Design review of a nanobody against a Streptomyces DUF2690 protein

A loop tyrosine stands out at this site on the DUF2690 domain-containing protein from an unclassified Streptomyces, and the starting nanobody lays its CDR3 loop against it. All structures and effects on binding here are computed, not measured, and reflect how a structure prediction model rates the interface.

Target: VAVSRWVMVSGRGAQRIASGLRPDTITQRETATGAWVELRHSRICGTTWARMWGGRIGDRIEFVVPGRAGSAHAAEVGNAVEADTYVYTMMAVTAPGTAVRACFLPAGTDTGKRECFDGRVT

Starting nanobody: QVQLVESGGGLVQAGDSLRLSCAASGRTSRLRTMAWFRQAPGKEREFVAAINLRDGSTYYADSVRGRFTISKDNAKNTVNLRMNSLKSEDTAIYYCAAMPVPPLGTDIEDFQIDYWGQGTQVTVSS

The two are predicted to dock like this:
Amino acid sequence: VAVSRWVMVSGRGAQRIASGLRPDTITQRETATGAWVELRHSRICGTTWARMWGGRIGDRIEFVVPGRAGSAHAAEVGNAVEADTYVYTMMAVTAPGTAVRACFLPAGTDTGKRECFDGRVT
Amino acid sequence: QVQLVESGGGLVQAGDSLRLSCAASGRTSRLRTMAWFRQAPGKEREFVAAINLRDGSTYYADSVRGRFTISKDNAKNTVNLRMNSLKSEDTAIYYCAAMPVPPLGTDIEDFQIDYWGQGTQVTVSS
């Protein structure tokens, strides 16, 4: 479901083009709890998103384009299957040179230990 | 972080066998899947075979099931693809792929892959 939404940026053609030019990782970071968070970009779609792997149920990631109102997207590890695979945010349209941010929010109450990192679309 | 180097490609006749190898180096301890994809001219890169590096389970695209065998050599961080009964339709660039999540059957998509090799050409003449 989340995967199908990110590949549908401009309809079915975007998925097939992305298969021919695989997405690039802008930045990746291991979190304190051992999850990995990545900023990913598709040149064909002109879009960027975040994904994570190694998360626990309840872990969340957020993606934002700093300074762009309404750009925030979030995703949560909702179950054991999702904890064992990739979890993706929705994509945002991003031109080369755009600053982007991903944040990791570990599971639990009011998680005070948010971990954020930035990247730039190339 | 992870480098993948394929070897073993070449030109063969229809009906022949060929063995591809992929060596992984770097930070390989977190890898859970190694896989082979292929891309014929003018076509999308498509899944061929995958192996779960923890439990050894294997998965195959329908077009190669029964003819290709994926296997791993844990001592060398190497995955092999033995290709038997090759057909002209198998002509493609074959890419090694790796990711830190387990395979979920044959639903592995190229956009999910973290690490790719450079590819090795397999050409099957009739």

Numbering is sequential along each chain, not by an antibody scheme. Every substitution is made in the template, the best nanobody so far.

The first variant has valine in place of both Ile113 and Asp114 in CDR3, and predicted binding is far weaker. Ile113 only grazes target Arg40 and Arg51, while Asp114 forms a salt bridge with Arg51. The variant cannot be placed reliably, perhaps because valine offers that arginine no polar partner.

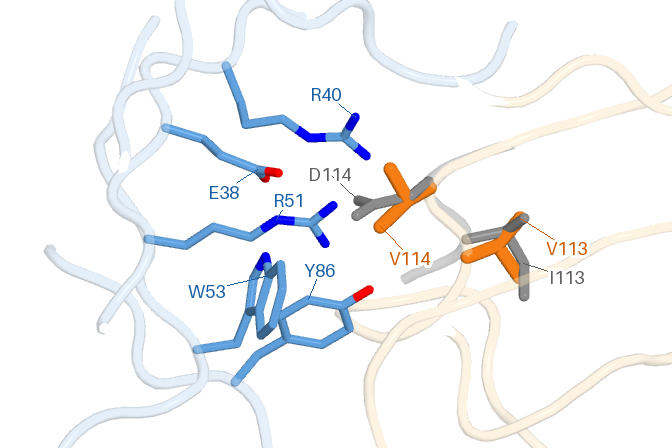
Valines in place of Ile113 and Asp114, overlaid on the template's pose near target Glu38, Arg40 and Arg51, with old side chains gray, new ones orange and target residues blue. Only one of the repeated predictions is pictured each time, with dashes for its possible hydrogen bonds; the text goes by what most predictions agree on, which may be fewer bonds.

Tyrosine in place of Phe111, with alanine in place of Ile113, is far inferior by the score. Phe111 rests against target Trp6 and Pro23, and its backbone hydrogen-bonds to target Arg40. No dependable pose emerges, and either the added hydroxyl or the shortened side chain could be responsible.

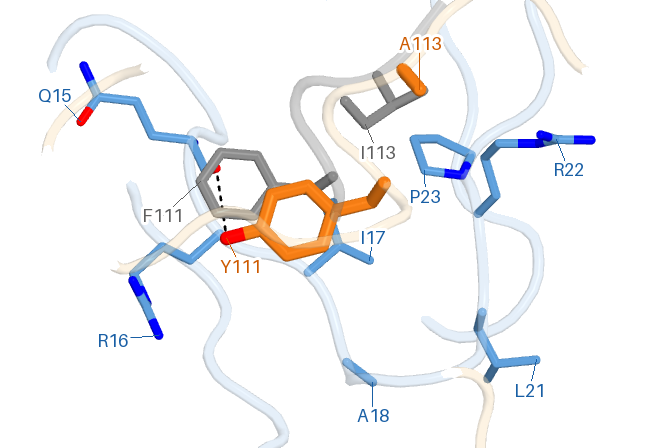
Tyrosine in place of Phe111 and alanine in place of Ile113, with target Ile17, Arg22 and Pro23.

With alanine in place of Phe111 and phenylalanine in place of Tyr115, predicted affinity is about unchanged, and the template stays. Ala111 keeps the contact with target Pro23 and the backbone bond to Arg40, which suggests that the ring is dispensable here. Position 115 loses only a faint touch on target Gln28.

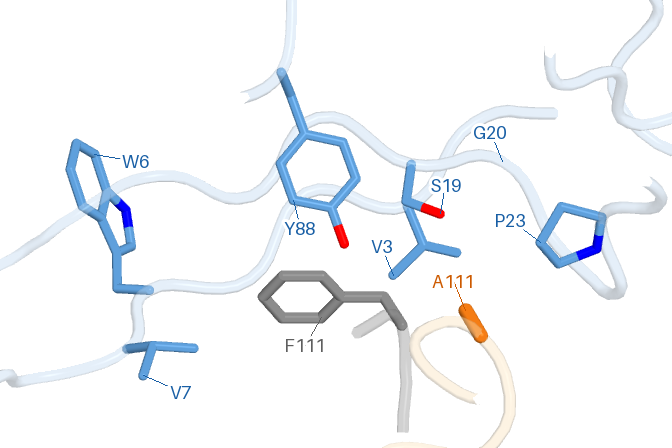
Alanine in place of Phe111, with target Trp6, Pro23 and Tyr88.

Histidine in place of Pro100 and arginine in place of Leu104 make predicted binding stronger. His100 still lies against target Trp53 and adds a backbone hydrogen bond to Tyr86, the target's loop tyrosine; unlike proline, histidine has a backbone NH to donate. Leu104 merely brushes target Thr85, whereas Arg104 leans on it and forms a salt bridge with target Asp84. Either gain may offset the lost backbone bond from binder Gln112 to Tyr86. Both substitutions enter the template.

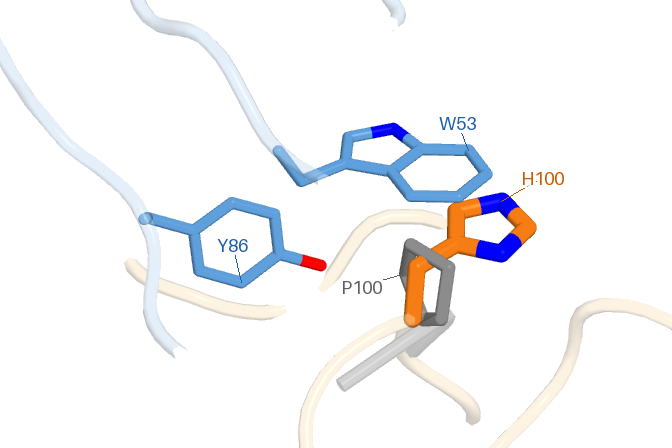
Histidine in place of Pro100, with target Trp53 and Tyr86.

Glutamate in place of Asp110, with lysine in place of Asp114, gives much lower predicted affinity. Asp110 hardly reaches target Arg22, but Asp114 pairs with target Arg51 and hydrogen-bonds to Tyr86. Lysine would plausibly repel that arginine, although there is no trustworthy pose to confirm it.

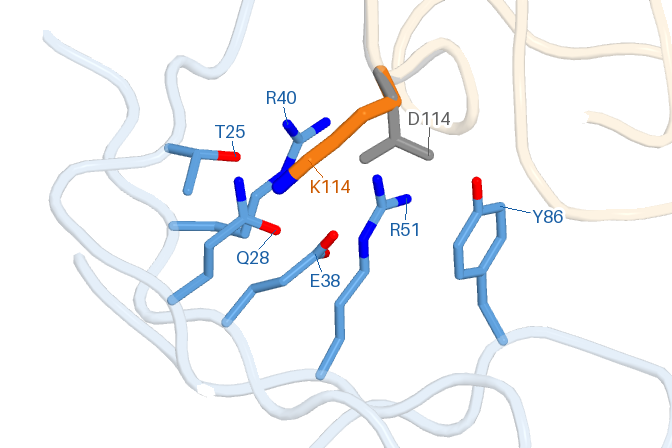
Lysine in place of Asp114, overlaid on the template's pose near target Glu38, Arg51 and Tyr86.

A variant with tyrosine in place of Arg32 in CDR1, again with glutamate in place of Asp110, is inferior by the score. Arg32 forms a salt bridge with target Asp84, while tyrosine finds no lasting partner. Glu110 settles against target Arg22, but binder Glu109 loses its bridge to target Arg5. The lost charge pairs probably outweigh the new contact.

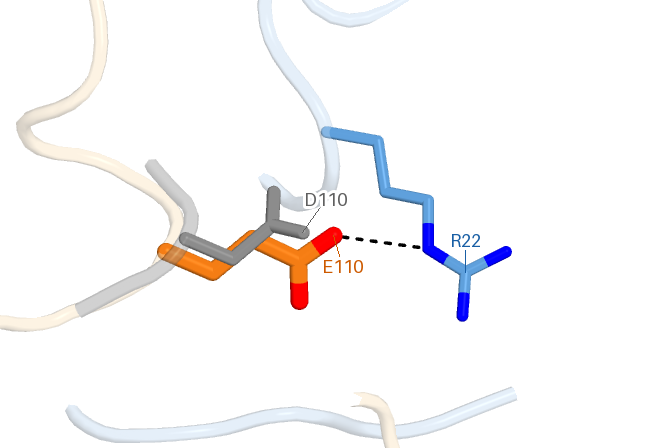
Glutamate in place of Asp110, with target Arg22.

Asparagine in place of Val101 and valine in place of Phe111 leave predicted binding far weaker. In the template, Val101 lies along target Asp84, Thr85 and Tyr86, and Phe111 nestles among target Arg5, Ile17, Ser19, Pro23 and Tyr88. Disturbing both patches together may be why the variant finds no convincing position.

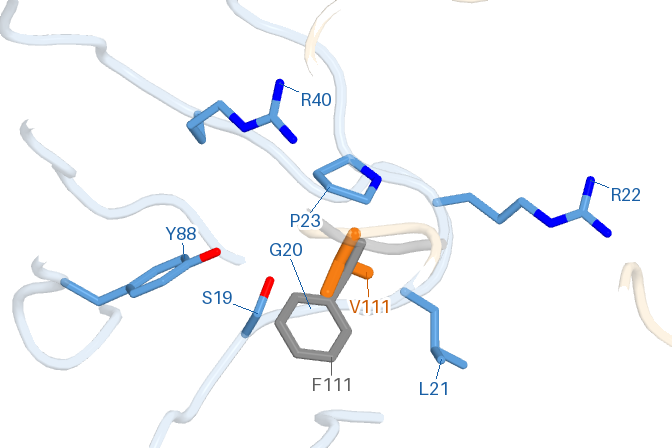
Valine in place of Phe111, overlaid on the template's pose near target Ser19, Pro23 and Tyr88.

With phenylalanine in place of His100 and arginine in place of Glu109, predicted affinity is lower. Phe100 preserves the contact with target Trp53 and the backbone bond to Tyr86. The likelier cost is the charge reversal at 109, which removes the salt bridge to target Arg5 and supplies nothing in return.

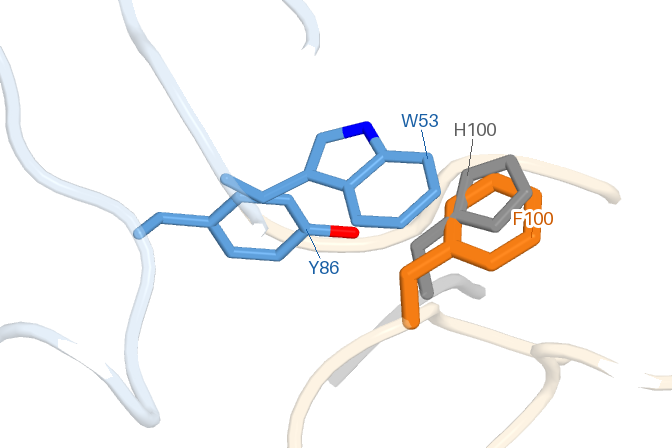
Phenylalanine in place of His100, with target Trp53 and Tyr86.

Valine in place of Pro103, with threonine in place of Asp114, is superior by the score. Neither residue at 103 makes a persistent contact. Asp114 pairs with target Arg51 but sits near the like charge of target Glu38, whereas neutral threonine hydrogen-bonds to Arg51 and Tyr86 without that repulsion. This may explain the gain, though removing a proline could also relax the loop. Both substitutions are carried forward, even though binder Glu109 loses its bridge to target Arg5 and binder Phe111 leaves target Ile17.

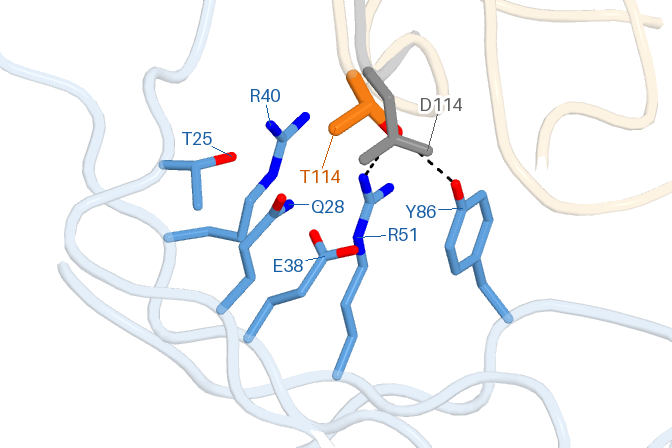
Threonine in place of Asp114, with target Glu38, Arg51 and Tyr86.

Glutamine in place of Asp110 and isoleucine in place of Thr114 make predicted binding much weaker. Position 110 gives up only a slight touch on target Arg22. Isoleucine is branched like threonine but lacks its hydroxyl, so the hydrogen bonds to target Arg51 and Tyr86 disappear, and the nanobody shifts. Those bonds look like the main loss.

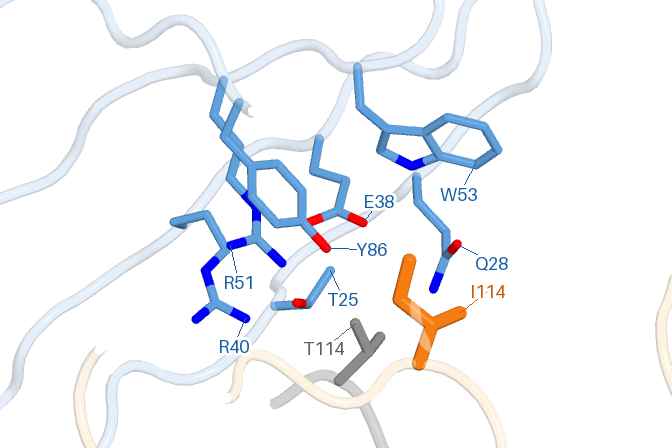
Isoleucine in place of Thr114, with target Gln28, Glu38, Arg51 and Tyr86.

Serine in place of Arg30, a lone substitution in CDR1, gives higher predicted affinity and joins the template. Arg30 forms a salt bridge with target Glu30 and lies against target Trp36 and Trp53, while serine keeps only the Trp53 contact. The gain belongs to this substitution, but the contacts do not explain it.

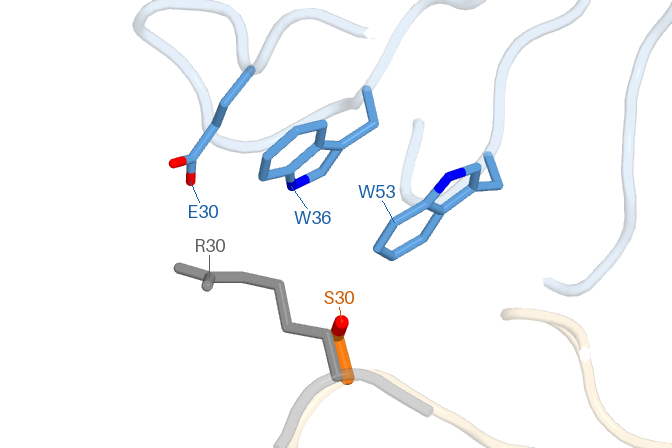
Serine in place of Arg30, with target Glu30, Trp36 and Trp53.

The variant with glutamate in place of Val101 and aspartate in place of Tyr115 is far inferior by the score. Glu101 stays against target Thr85 and Tyr86 and even bonds to the latter's backbone, but Asp115 loses tyrosine's hydrogen bond to target Gln28. The pose moves, parting binder Ser30 from target Trp53 and breaking the bridge from binder Arg104 to target Asp84. A new negative charge near that aspartate may contribute.

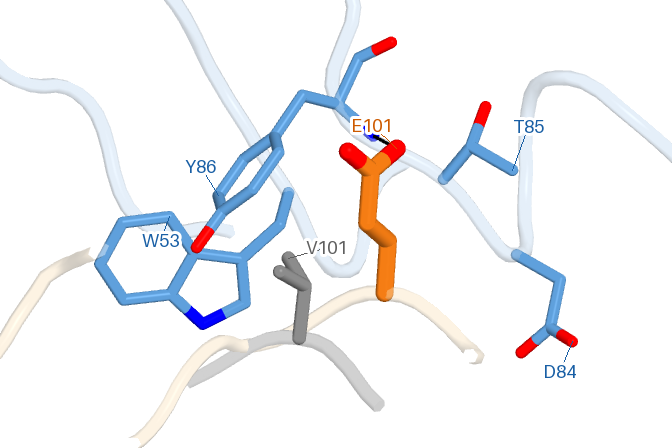
Glutamate in place of Val101, with target Asp84, Thr85 and Tyr86.

With isoleucine in place of Val101 and leucine in place of Phe111, predicted affinity is far lower. Ile101 touches the same residues as valine. Leu111 keeps target Pro23 and the backbone bond to Arg40, but trades target Arg5, Ser19 and Tyr88 for Ala18 and Trp49. Since alanine is tolerated at 111 in an earlier template, ring loss alone is a doubtful explanation; shape at either position may matter.

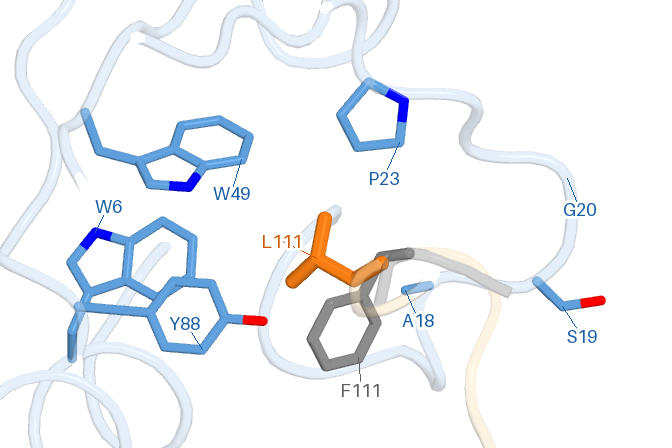
Leucine in place of Phe111, with target Ala18, Pro23, Trp49 and Tyr88.

Threonine in place of Val101, alongside serine in place of Phe111, yields much weaker predicted binding. Both put hydroxyls where nonpolar side chains meet the target, at its Thr85 and Tyr86 and around its Pro23 and Tyr88. Burying them may be costly, but the variant's placement is too uncertain to tell.

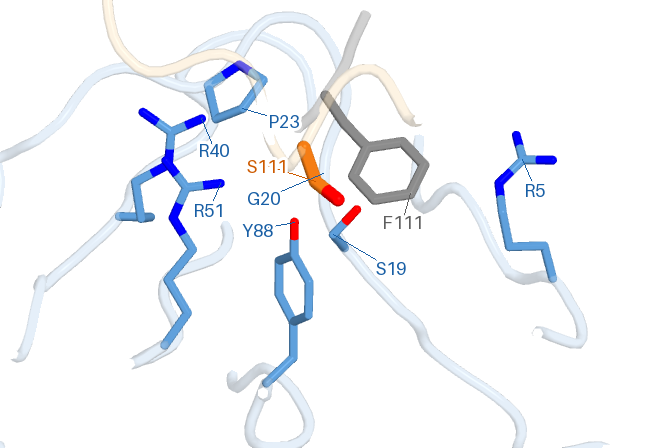
Serine in place of Phe111, overlaid on the template's pose near target Arg5, Pro23 and Tyr88.

Phenylalanine in place of Arg104, with aspartate in place of Phe111, is greatly inferior by the score. The nanobody adopts another pose, in which Phe104 rests on target Thr85 and Tyr86, without arginine's bridge to target Asp84 or its bond to the backbone of target Val81. Asp111 bonds to the backbone of target Thr25 but lies near the negative charge of target Asp24. Both changes plausibly hurt.

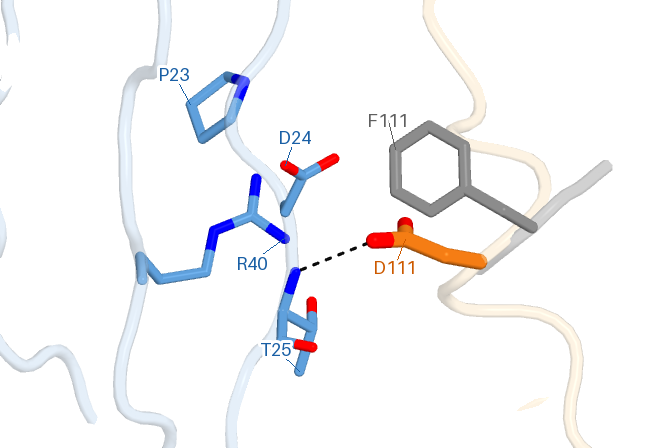
Aspartate in place of Phe111, with the template overlaid on the new pose near target Pro23, Asp24 and Thr25.

The best design has serine in place of Arg30, histidine in place of Pro100, valine in place of Pro103, arginine in place of Leu104 and threonine in place of Asp114. It is far superior to the starting nanobody by the score, and its interface is predicted with confidence.

Final nanobody: QVQLVESGGGLVQAGDSLRLSCAASGRTSSLRTMAWFRQAPGKEREFVAAINLRDGSTYYADSVRGRFTISKDNAKNTVNLRMNSLKSEDTAIYYCAAMHVPVRGTDIEDFQITYWGQGTQVTVSS

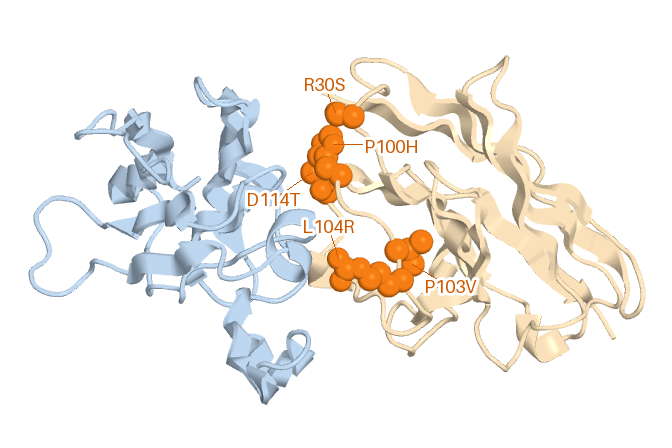
The whole final complex, with the target pale blue, the nanobody pale orange and side chains that differ from the start as orange spheres.

The predictions favor a CDR3 that covers target Asp84, Thr85 and Tyr86 with nonpolar Met99, Val101 and Pro102. Beside these, they favor a residue at 100 that meets target Trp53 and bonds through its backbone to Tyr86, and arginine at 104 facing Asp84. Position 114 does best with a small, neutral hydrogen-bonding side chain near target Glu38 and Arg51, and position 30 with serine over arginine. The binder's backbone from 111 to 113 holds target Arg40 and Arg51, Phe111 covers target Pro23 and Tyr88, and Glu109 pairs with target Arg5 again in the final design.

The predictions disfavor hydrophobic or positive residues at 114, removing the charged partners at 32, 104 and 109, and changing Val101 and Phe111 together. These cautions all come from paired substitutions, so each position's share remains an inference.